**Scientist:** The target is bacterial steroid delta-isomerase: MTSEALMKQQMQAYIDGFNRSDAQAIADLYADDATVEDPVGAPLRVGKAAIAEFYRASIATGAKLKLAAPIRGSHGNCAAMAFDVELNMPEGRALIHVIDVMSFDEAGRFTSMKAYWGPGDMLLGGQR

The starting antibody Fv, numbered sequentially along each chain, is: VH: QITLKESGPTLVKPTQTLTLTCTVSGFDMFFLVVHWIRQPPGKALEWLGVILFGDKTRYNAAFMSRLTITKDNSKNQVVLTMNNMDPVDTATYYCARPDGKKRGFAYWGQGTLVTVSS VL: DIQMTQSPSSLSASVGDRVTITCKASQDISNYLAWYQQKPGKAPKLLIYDASNRQTGVPDRFSGSGYGTDFTFTISSLQPEDIATYFCQQTTSFPLTFGQGTKLEIK

Predicted starting complex, target first:
């Protein structure tokens, strides 16, 4: 069982990797056979190659993440975080309210990630 | 690597509904942002609307009463539907998108001619 | 809606000439202006974004400048392959709007 401190460290590394636009650093947090469901309801991405491609696309949006509350551990091998995604797209500014939930292996790598946000959690701004 | 391709040329009768598809490759469909733009013969380009990720849309007010843009992620397609076509809607229709955060349309489909006549 | 007015509507020049096309916006658009080249039967090709930045792969004879409402597009030394129509576009607010175009011909 991985420690709560290590789980929180890995969740913070995810935020930090996004904010420096480093898709490979984010992908390296995952186990080789890990899964990503983002958002929940979208097709599951399986394995590090597919996950890396997903984060390259995500980083290309210019996303910046800001924690909305302290990262939460658990009594098991899962952790969660609430954060806001700020986007400065050519089409305008947008904000997404997200909760990510990750599971971990004993080495502290993500084995699964599920992102919770629905259409109502995406807010469009600007002259639109 | 990213490519956009509109469905082939279409003849539509007045009052009929136009359906066009933009097939996308080389990019994650969830993060796909696609604009639709048309060019009447000899005239300026007209922006019709955009679909953003999260399926949010924005439409040009001049067309919004008869325009719908959707995604079909299973087919890697963005779909334009325009009701009640009129001969003045004859134009080449394009799908296009920016490159990352850079403003301006770096990626365009080849365009498809839509002719509206009896 | 923001109106984009280009001038001239057509232009004839010789190979090697400096060519200048202007674009006026009906209201302040900061530097959010793009320039496109369009050849007959082809989709537009992005040349300049944010008024002055060349798109990747665009030759350095193409340049742009301006801020606010008045913008200029320049070809420093006209080449035979530059025969096309050139458009400006504001990229600041919906609906996105385009100039009517300038048809460029070689003498």
């Amino acid at each position: 069982m991985t420690s709560e401190a290590l789980m929180k460290q890995q969740m913070q590394a995810y935020i930090d990797g996004f904010n420096r636009s480093d898709a490979q650093a984010i992908a390296d947090l995952y186990a080789d056979d890990a899964t990503v469901e983002d958002p929940v309801g979208a097709p599951l991405r399986v394995g590090k190659a597919a996950i890396a491609e997903f984060y390259r696309a995500s980083i290309a949006t210019g996303a910046k993440l800001k924690l909305a509350a302290p990262i939460r551990g658990s009594h098991g091998n899962c952790a969660a975080m609430a954060f806001d995604v700020e986007l400065n797209m050519p089409e305008g500014r947008a904000l997404i309210h997200v909760i990510d939930v990750m599971s971990f292996d004993e080495a502290g790598r993500f084995t699964s990630m599920k992102a919770y946000w629905g259409p109502g959690d995406m807010l469009l701004g600007g002259q639109r | 690597q990213i490519t956009l391709k509109e469905s082939g040329p279409t003849l539509v009768k007045p009052t009929q509904t136009l359906t066009l598809t933009c097939t996308v490759s080389g990019f994650d469909m969830f993060f796909l942002v696609v604009h639709w733009i048309r060019q009447p013969p000899g005239k300026a380009l007209e922006w019709l609307g955009v679909i953003l990720f999260g399926d949010k849309t924005r439409y040009n007010a001049a067309f919004m009463s008869r325009l719908t843009i959707t995604k079909d992620n299973s087919k890697n397609q963005v779909v334009l539907t325009m009701n009640n076509m009129d001969p003045v809607d004859t134009a080449t229709y394009y799908c296009a998108r920016p490159d990352g955060k850079k403003r301006g349309f770096a990626y365009w489909g080849q365009g498809t001619l839509v002719t509206v006549s009896s | 809606d923001i109106q984009m007015t280009q001038s001239p509507s057509s232009l004839s020049a010789s190979v090697g000439d400096r060519v200048t096309i202007t674009c006026k916006a009906s209201q302040d658009i900061s530097n959010y202006l793009a320039w496109y080249q369009q050849k007959p039967g082809k989709a537009p090709k992005l040349l300049i974004y944010d008024a002055s930045n060349r798109q990747t792969g665009v030759p350095d004879r193409f340049s742009g400048s301006g801020y606010g409402t008045d913008f200029t597009f320049t070809i420093s030394s006209l080449q035979p392959e530059d025969i096309a129509t050139y458009f400006c576009q504001q990229t600041t607010s919906f609906p996105l709007t385009f100039g009517q175009g300038t048809k460029l011909e070689i003498k």

**Colleague:** All structures and binding effects here are predictions, so experiments might show something different.

**Scientist:** How should VL p.Thr92Asp, in CDR-L3, rank against the starting design?

**Colleague:** Above it in predicted binding, so it becomes the parent sequence. The threonine only grazes target Gln127 and Arg128. Aspartate rests against Arg128 and forms a salt bridge, and VL Tyr32 also meets that arginine. A better polar fit to the target's tail may explain the gain.

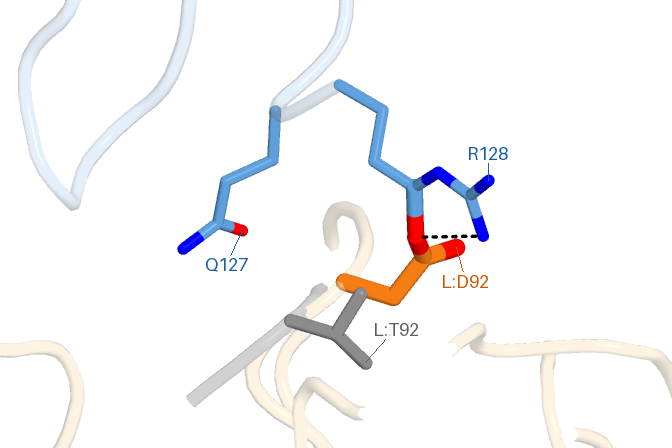
VL p.Thr92Asp, with the old side chain gray, the new one orange, and target Gln127 and Arg128 blue. Each close-up shows one of several predicted models, with close polar atoms joined by dashes; the description keeps to bonds found in a majority of the models.

**Scientist:** Does VH p.Lys101Trp in CDR-H3, together with VL p.Ser93His in CDR-L3, retain, exceed or fall short of the parent sequence's binding?

**Colleague:** It is predicted to fall short, and both edits are dropped. VH Lys101 lies against target Gly62, while VL Ser93 brushes target Gln127. The variant cannot be placed reliably, so contacts offer no explanation, and neither edit can be blamed alone.

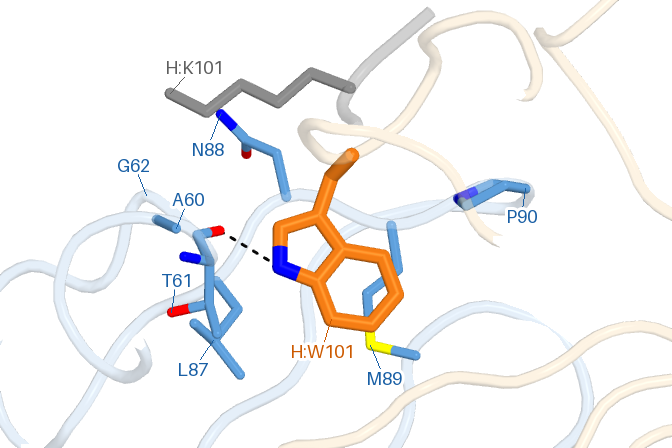
VH p.Lys101Trp, with target residues including Thr61, Gly62 and Pro90.

**Scientist:** Would ordering VH p.Arg58Phe, in CDR-H2, give me a better binder?

**Colleague:** No, an equivalent one is expected, and the parent sequence stays. Phenylalanine keeps the contact with target Leu124 but gives up arginine's hydrogen bond to the target Gly125 backbone. Nearby packing gains and losses may balance out.

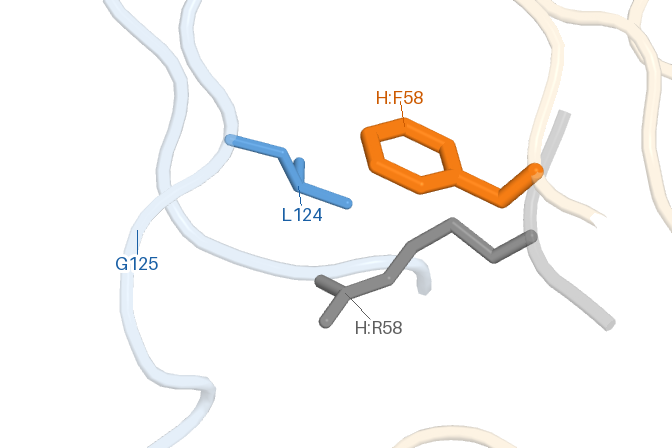
VH p.Arg58Phe beside target Leu124 and Gly125.

**Scientist:** Suppose VH p.Lys56Phe were introduced in the same loop. What would happen to binding?

**Colleague:** Little change is predicted, so it is not kept. Lysine hydrogen-bonds to the backbone of target Pro119 and Met122 and touches Met122 and Leu124. The ring instead lies against Pro119 and Met122, suggesting that nonpolar contact can replace those bonds.

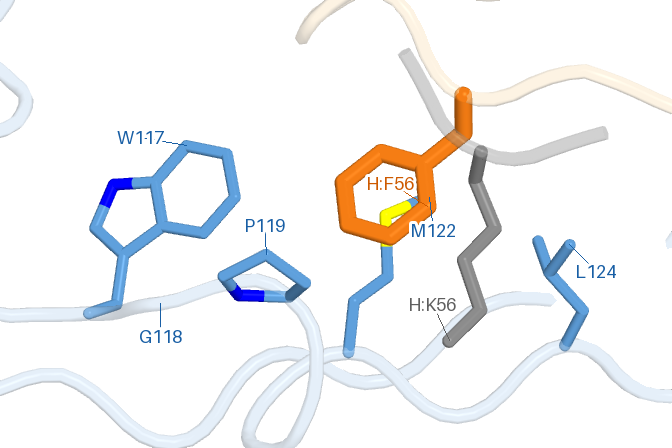
VH p.Lys56Phe near target Pro119, Met122 and Leu124.

**Scientist:** Does VL p.Asp92Asn improve recognition of the target?

**Colleague:** No, modelled recognition is unaffected, and aspartate stays. Asparagine has nearly the same shape without the charge, so it loses the salt bridge and only skims target Arg128. Charge alone therefore seems not to explain the first round.

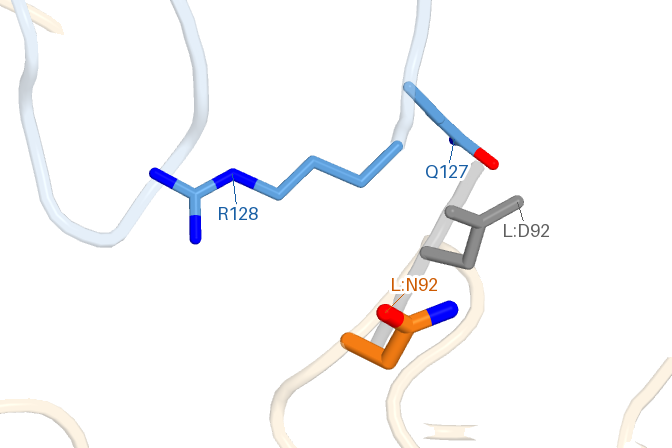
VL p.Asp92Asn beside target Gln127 and Arg128.

**Scientist:** Where does VH p.Arg58Tyr rank against the parent sequence?

**Colleague:** Below it in predicted binding, so it is set aside. Like phenylalanine, tyrosine meets target Leu124 and lacks the bond to Gly125. VH Lys56 also loses its packing against target Met122. Since phenylalanine is tolerated, the extra hydroxyl may suit this nonpolar spot poorly.

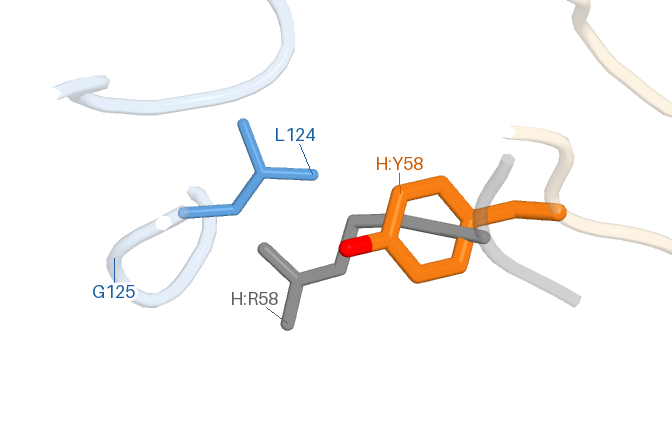
VH p.Arg58Tyr with target Leu124 and Gly125.

**Scientist:** Does VL p.Leu96Tyr, in CDR-L3, match, exceed or fall short of the parent sequence?

**Colleague:** It exceeds it in computed binding and is carried forward. Leucine scarcely reaches target Gln127. Tyrosine hydrogen-bonds to the target Pro90 backbone, and the VL Phe94 backbone gains a bond to target Gln127. The larger aromatic side chain may fill this space better, whatever its hydroxyl adds.

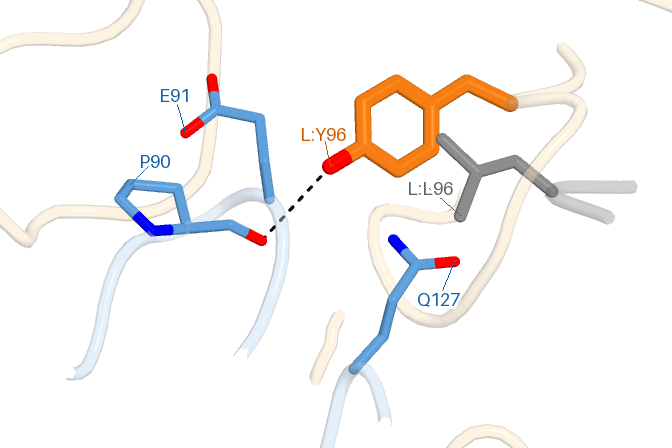
VL p.Leu96Tyr among target Pro90, Glu91 and Gln127.

**Scientist:** Would VH p.Phe30Asn, in CDR-H1, give me a better binder than I have now?

**Colleague:** No, a far worse one is predicted, so phenylalanine stays. Its ring contacts target Pro39 and Trp117, whereas asparagine keeps only Trp117. The binder shifts: despite some new contacts, VH Asp28 loses its salt bridge to target Arg45, and VH Phe31 leaves target Phe54 and Ala57. The ring probably anchors this loop on a hydrophobic patch.

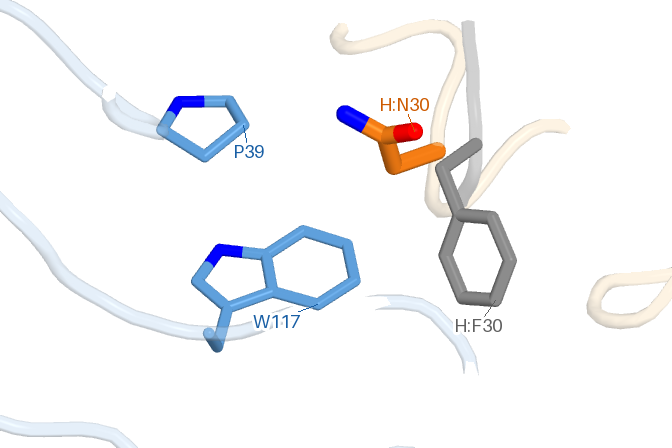
VH p.Phe30Asn near target Pro39 and Trp117, with the old binder laid onto the new pose.

**Scientist:** What would happen with VL p.Ser93Arg?

**Colleague:** Predicted binding hardly changes, and serine remains. It makes only glancing contact with target Gln127, while arginine brings a positive charge near target Arg128. Both long side chains may be mobile enough to soften the repulsion.

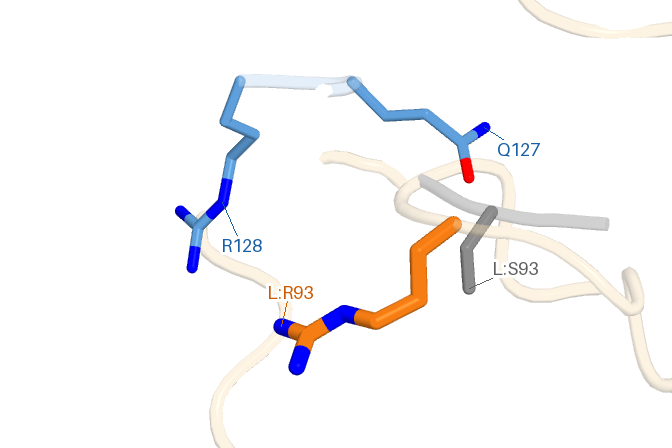
VL p.Ser93Arg beside target Gln127 and Arg128.

**Scientist:** Do VH p.Lys56Val in CDR-H2 and VH p.Pro98His in CDR-H3 together improve recognition?

**Colleague:** Yes, modelled recognition improves, and both enter the parent sequence. Valine keeps contact with target Met122 but lacks lysine's bonds to the target backbone. Histidine sits against target Pro90, as proline does, and adds a hydrogen bond to target Glu91. VL Tyr96 also gains one to target Gln127. Giving the glutamate another partner plausibly helps, but this round does not separate the edits.

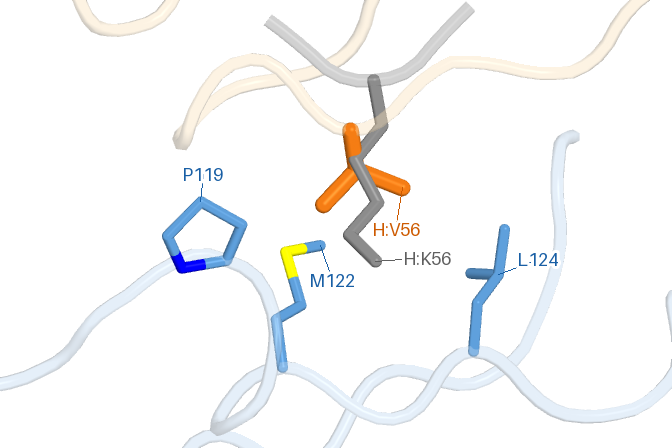
VH p.Lys56Val with target Pro119, Met122 and Leu124.

**Scientist:** How should VH p.Leu52Asp, in CDR-H2, be ranked?

**Colleague:** Far below the parent sequence in predicted binding, so it is discarded. Leucine nestles against target Glu91 and Leu124. No dependable placement emerges for the variant, but aspartate would presumably remove nonpolar contact and put a negative charge beside the glutamate.

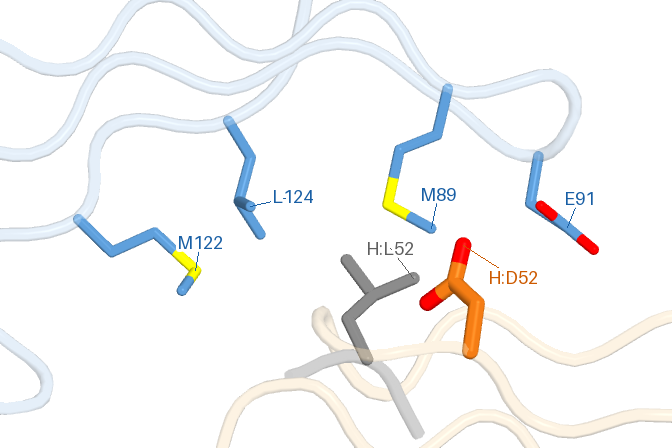
VH p.Leu52Asp among target Met89, Glu91, Met122 and Leu124.

**Scientist:** Does VL p.Asp92Gly retain, exceed or fall short of the current binding?

**Colleague:** It is expected to fall short, so aspartate stays. Glycine merely brushes target Gln127, and the salt bridge to Arg128 disappears. VL Tyr32 also leaves that arginine, while VH Arg103 and VL Tyr96 lose hydrogen bonds to target Gln127. Given the earlier tolerance of asparagine, this wider loosening may matter more than the charge.

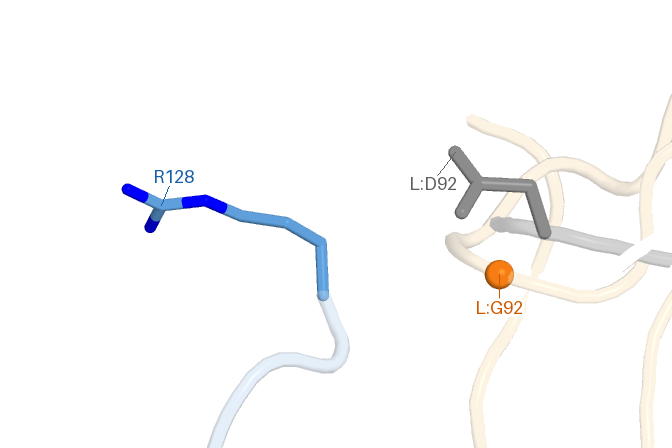
VL p.Asp92Gly beside target Arg128.

**Scientist:** Would ordering VH p.Arg58Phe together with VL p.Tyr96Phe get me a better binder?

**Colleague:** Yes, a better one is predicted, and both are kept. VH Phe58 contacts target Leu124, as arginine does. VL Phe96 loses the hydrogen bond to target Gln127 and only grazes Pro90 and Glu91. Some neighboring contacts go too, but VH Phe53 and Val56 gain target Trp117, and the valine also reaches target Pro119. Better hydrophobic packing may outweigh the losses. The VH edit alone is neutral in an earlier parent sequence, so the credit here cannot be assigned.

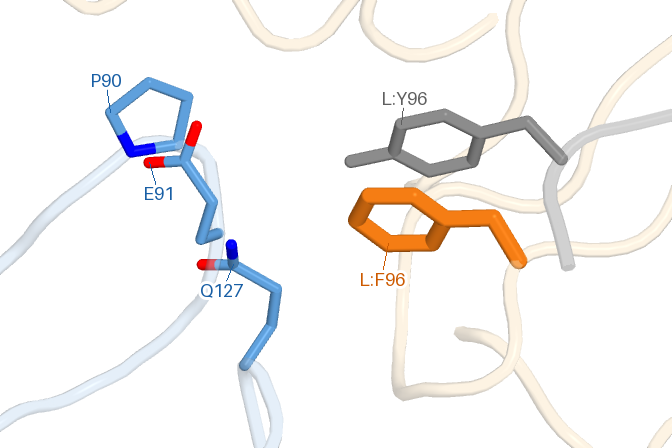
VL p.Tyr96Phe among target Pro90, Glu91 and Gln127.

**Scientist:** Suppose VH p.Gly100Phe were introduced into CDR-H3. How would binding respond?

**Colleague:** It is predicted to weaken, so glycine stays. Either residue only skims target Pro90. VH Val33 gains contact with target Glu91, but VH Leu52 loses it, and VH Val56 leaves target Trp117. The bulk may disturb the fit without adding useful contact of its own.

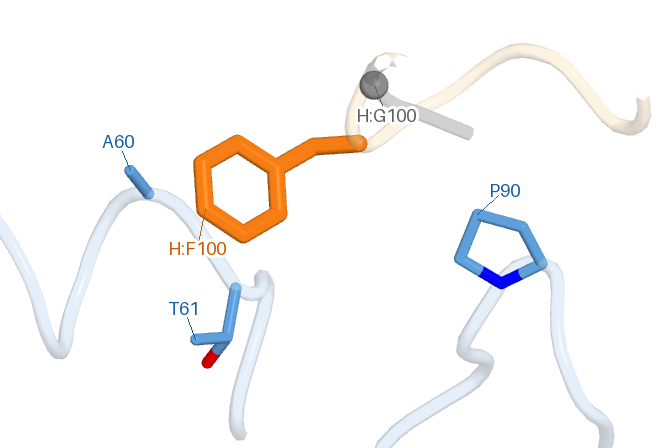
VH p.Gly100Phe near target Ala60, Thr61 and Pro90.

**Scientist:** Which design ranks best overall?

**Colleague:** The one with VH Val56, Phe58 and His98 and VL Asp92 and Phe96, which is predicted to bind far better than the start: VH: QITLKESGPTLVKPTQTLTLTCTVSGFDMFFLVVHWIRQPPGKALEWLGVILFGDVTFYNAAFMSRLTITKDNSKNQVVLTMNNMDPVDTATYYCARHDGKKRGFAYWGQGTLVTVSS VL: DIQMTQSPSSLSASVGDRVTITCKASQDISNYLAWYQQKPGKAPKLLIYDASNRQTGVPDRFSGSGYGTDFTFTISSLQPEDIATYFCQQTDSFPFTFGQGTKLEIK

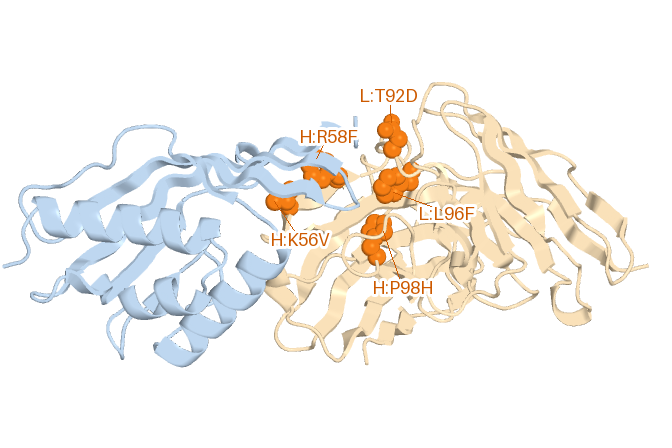
The final complex, with the target pale blue, the binder pale orange and side chains that differ from the start as orange spheres.

**Scientist:** What does this target want from a binder?

**Colleague:** The predictions favor broad hydrophobic contact supported by well-placed polar partners. Aromatic VH Phe30 and Phe31 cover target Pro39 and the helix from Phe54 to Thr61, while VH Asp28 pairs with target Arg45. Nonpolar VH Leu52, Phe53, Val56 and Phe58 cover the surface around target Met89, Trp117, Met122 and Leu124, with some latitude at VH positions 56 and 58.

VH His35 and His98 supply hydrogen bonds to target Glu91. The target's Gln127 and Arg128 are met by VL Tyr32 and a short polar side chain at VL position 92, aspartate or perhaps asparagine. An aromatic ring is favored at VL position 96.

Above all, the predictions argue against asparagine at VH position 30 and aspartate at VH position 52. They also disfavor tyrosine at VH position 58, a bulky ring at VH position 100, glycine at VL position 92, and VH Trp101 combined with VL His93.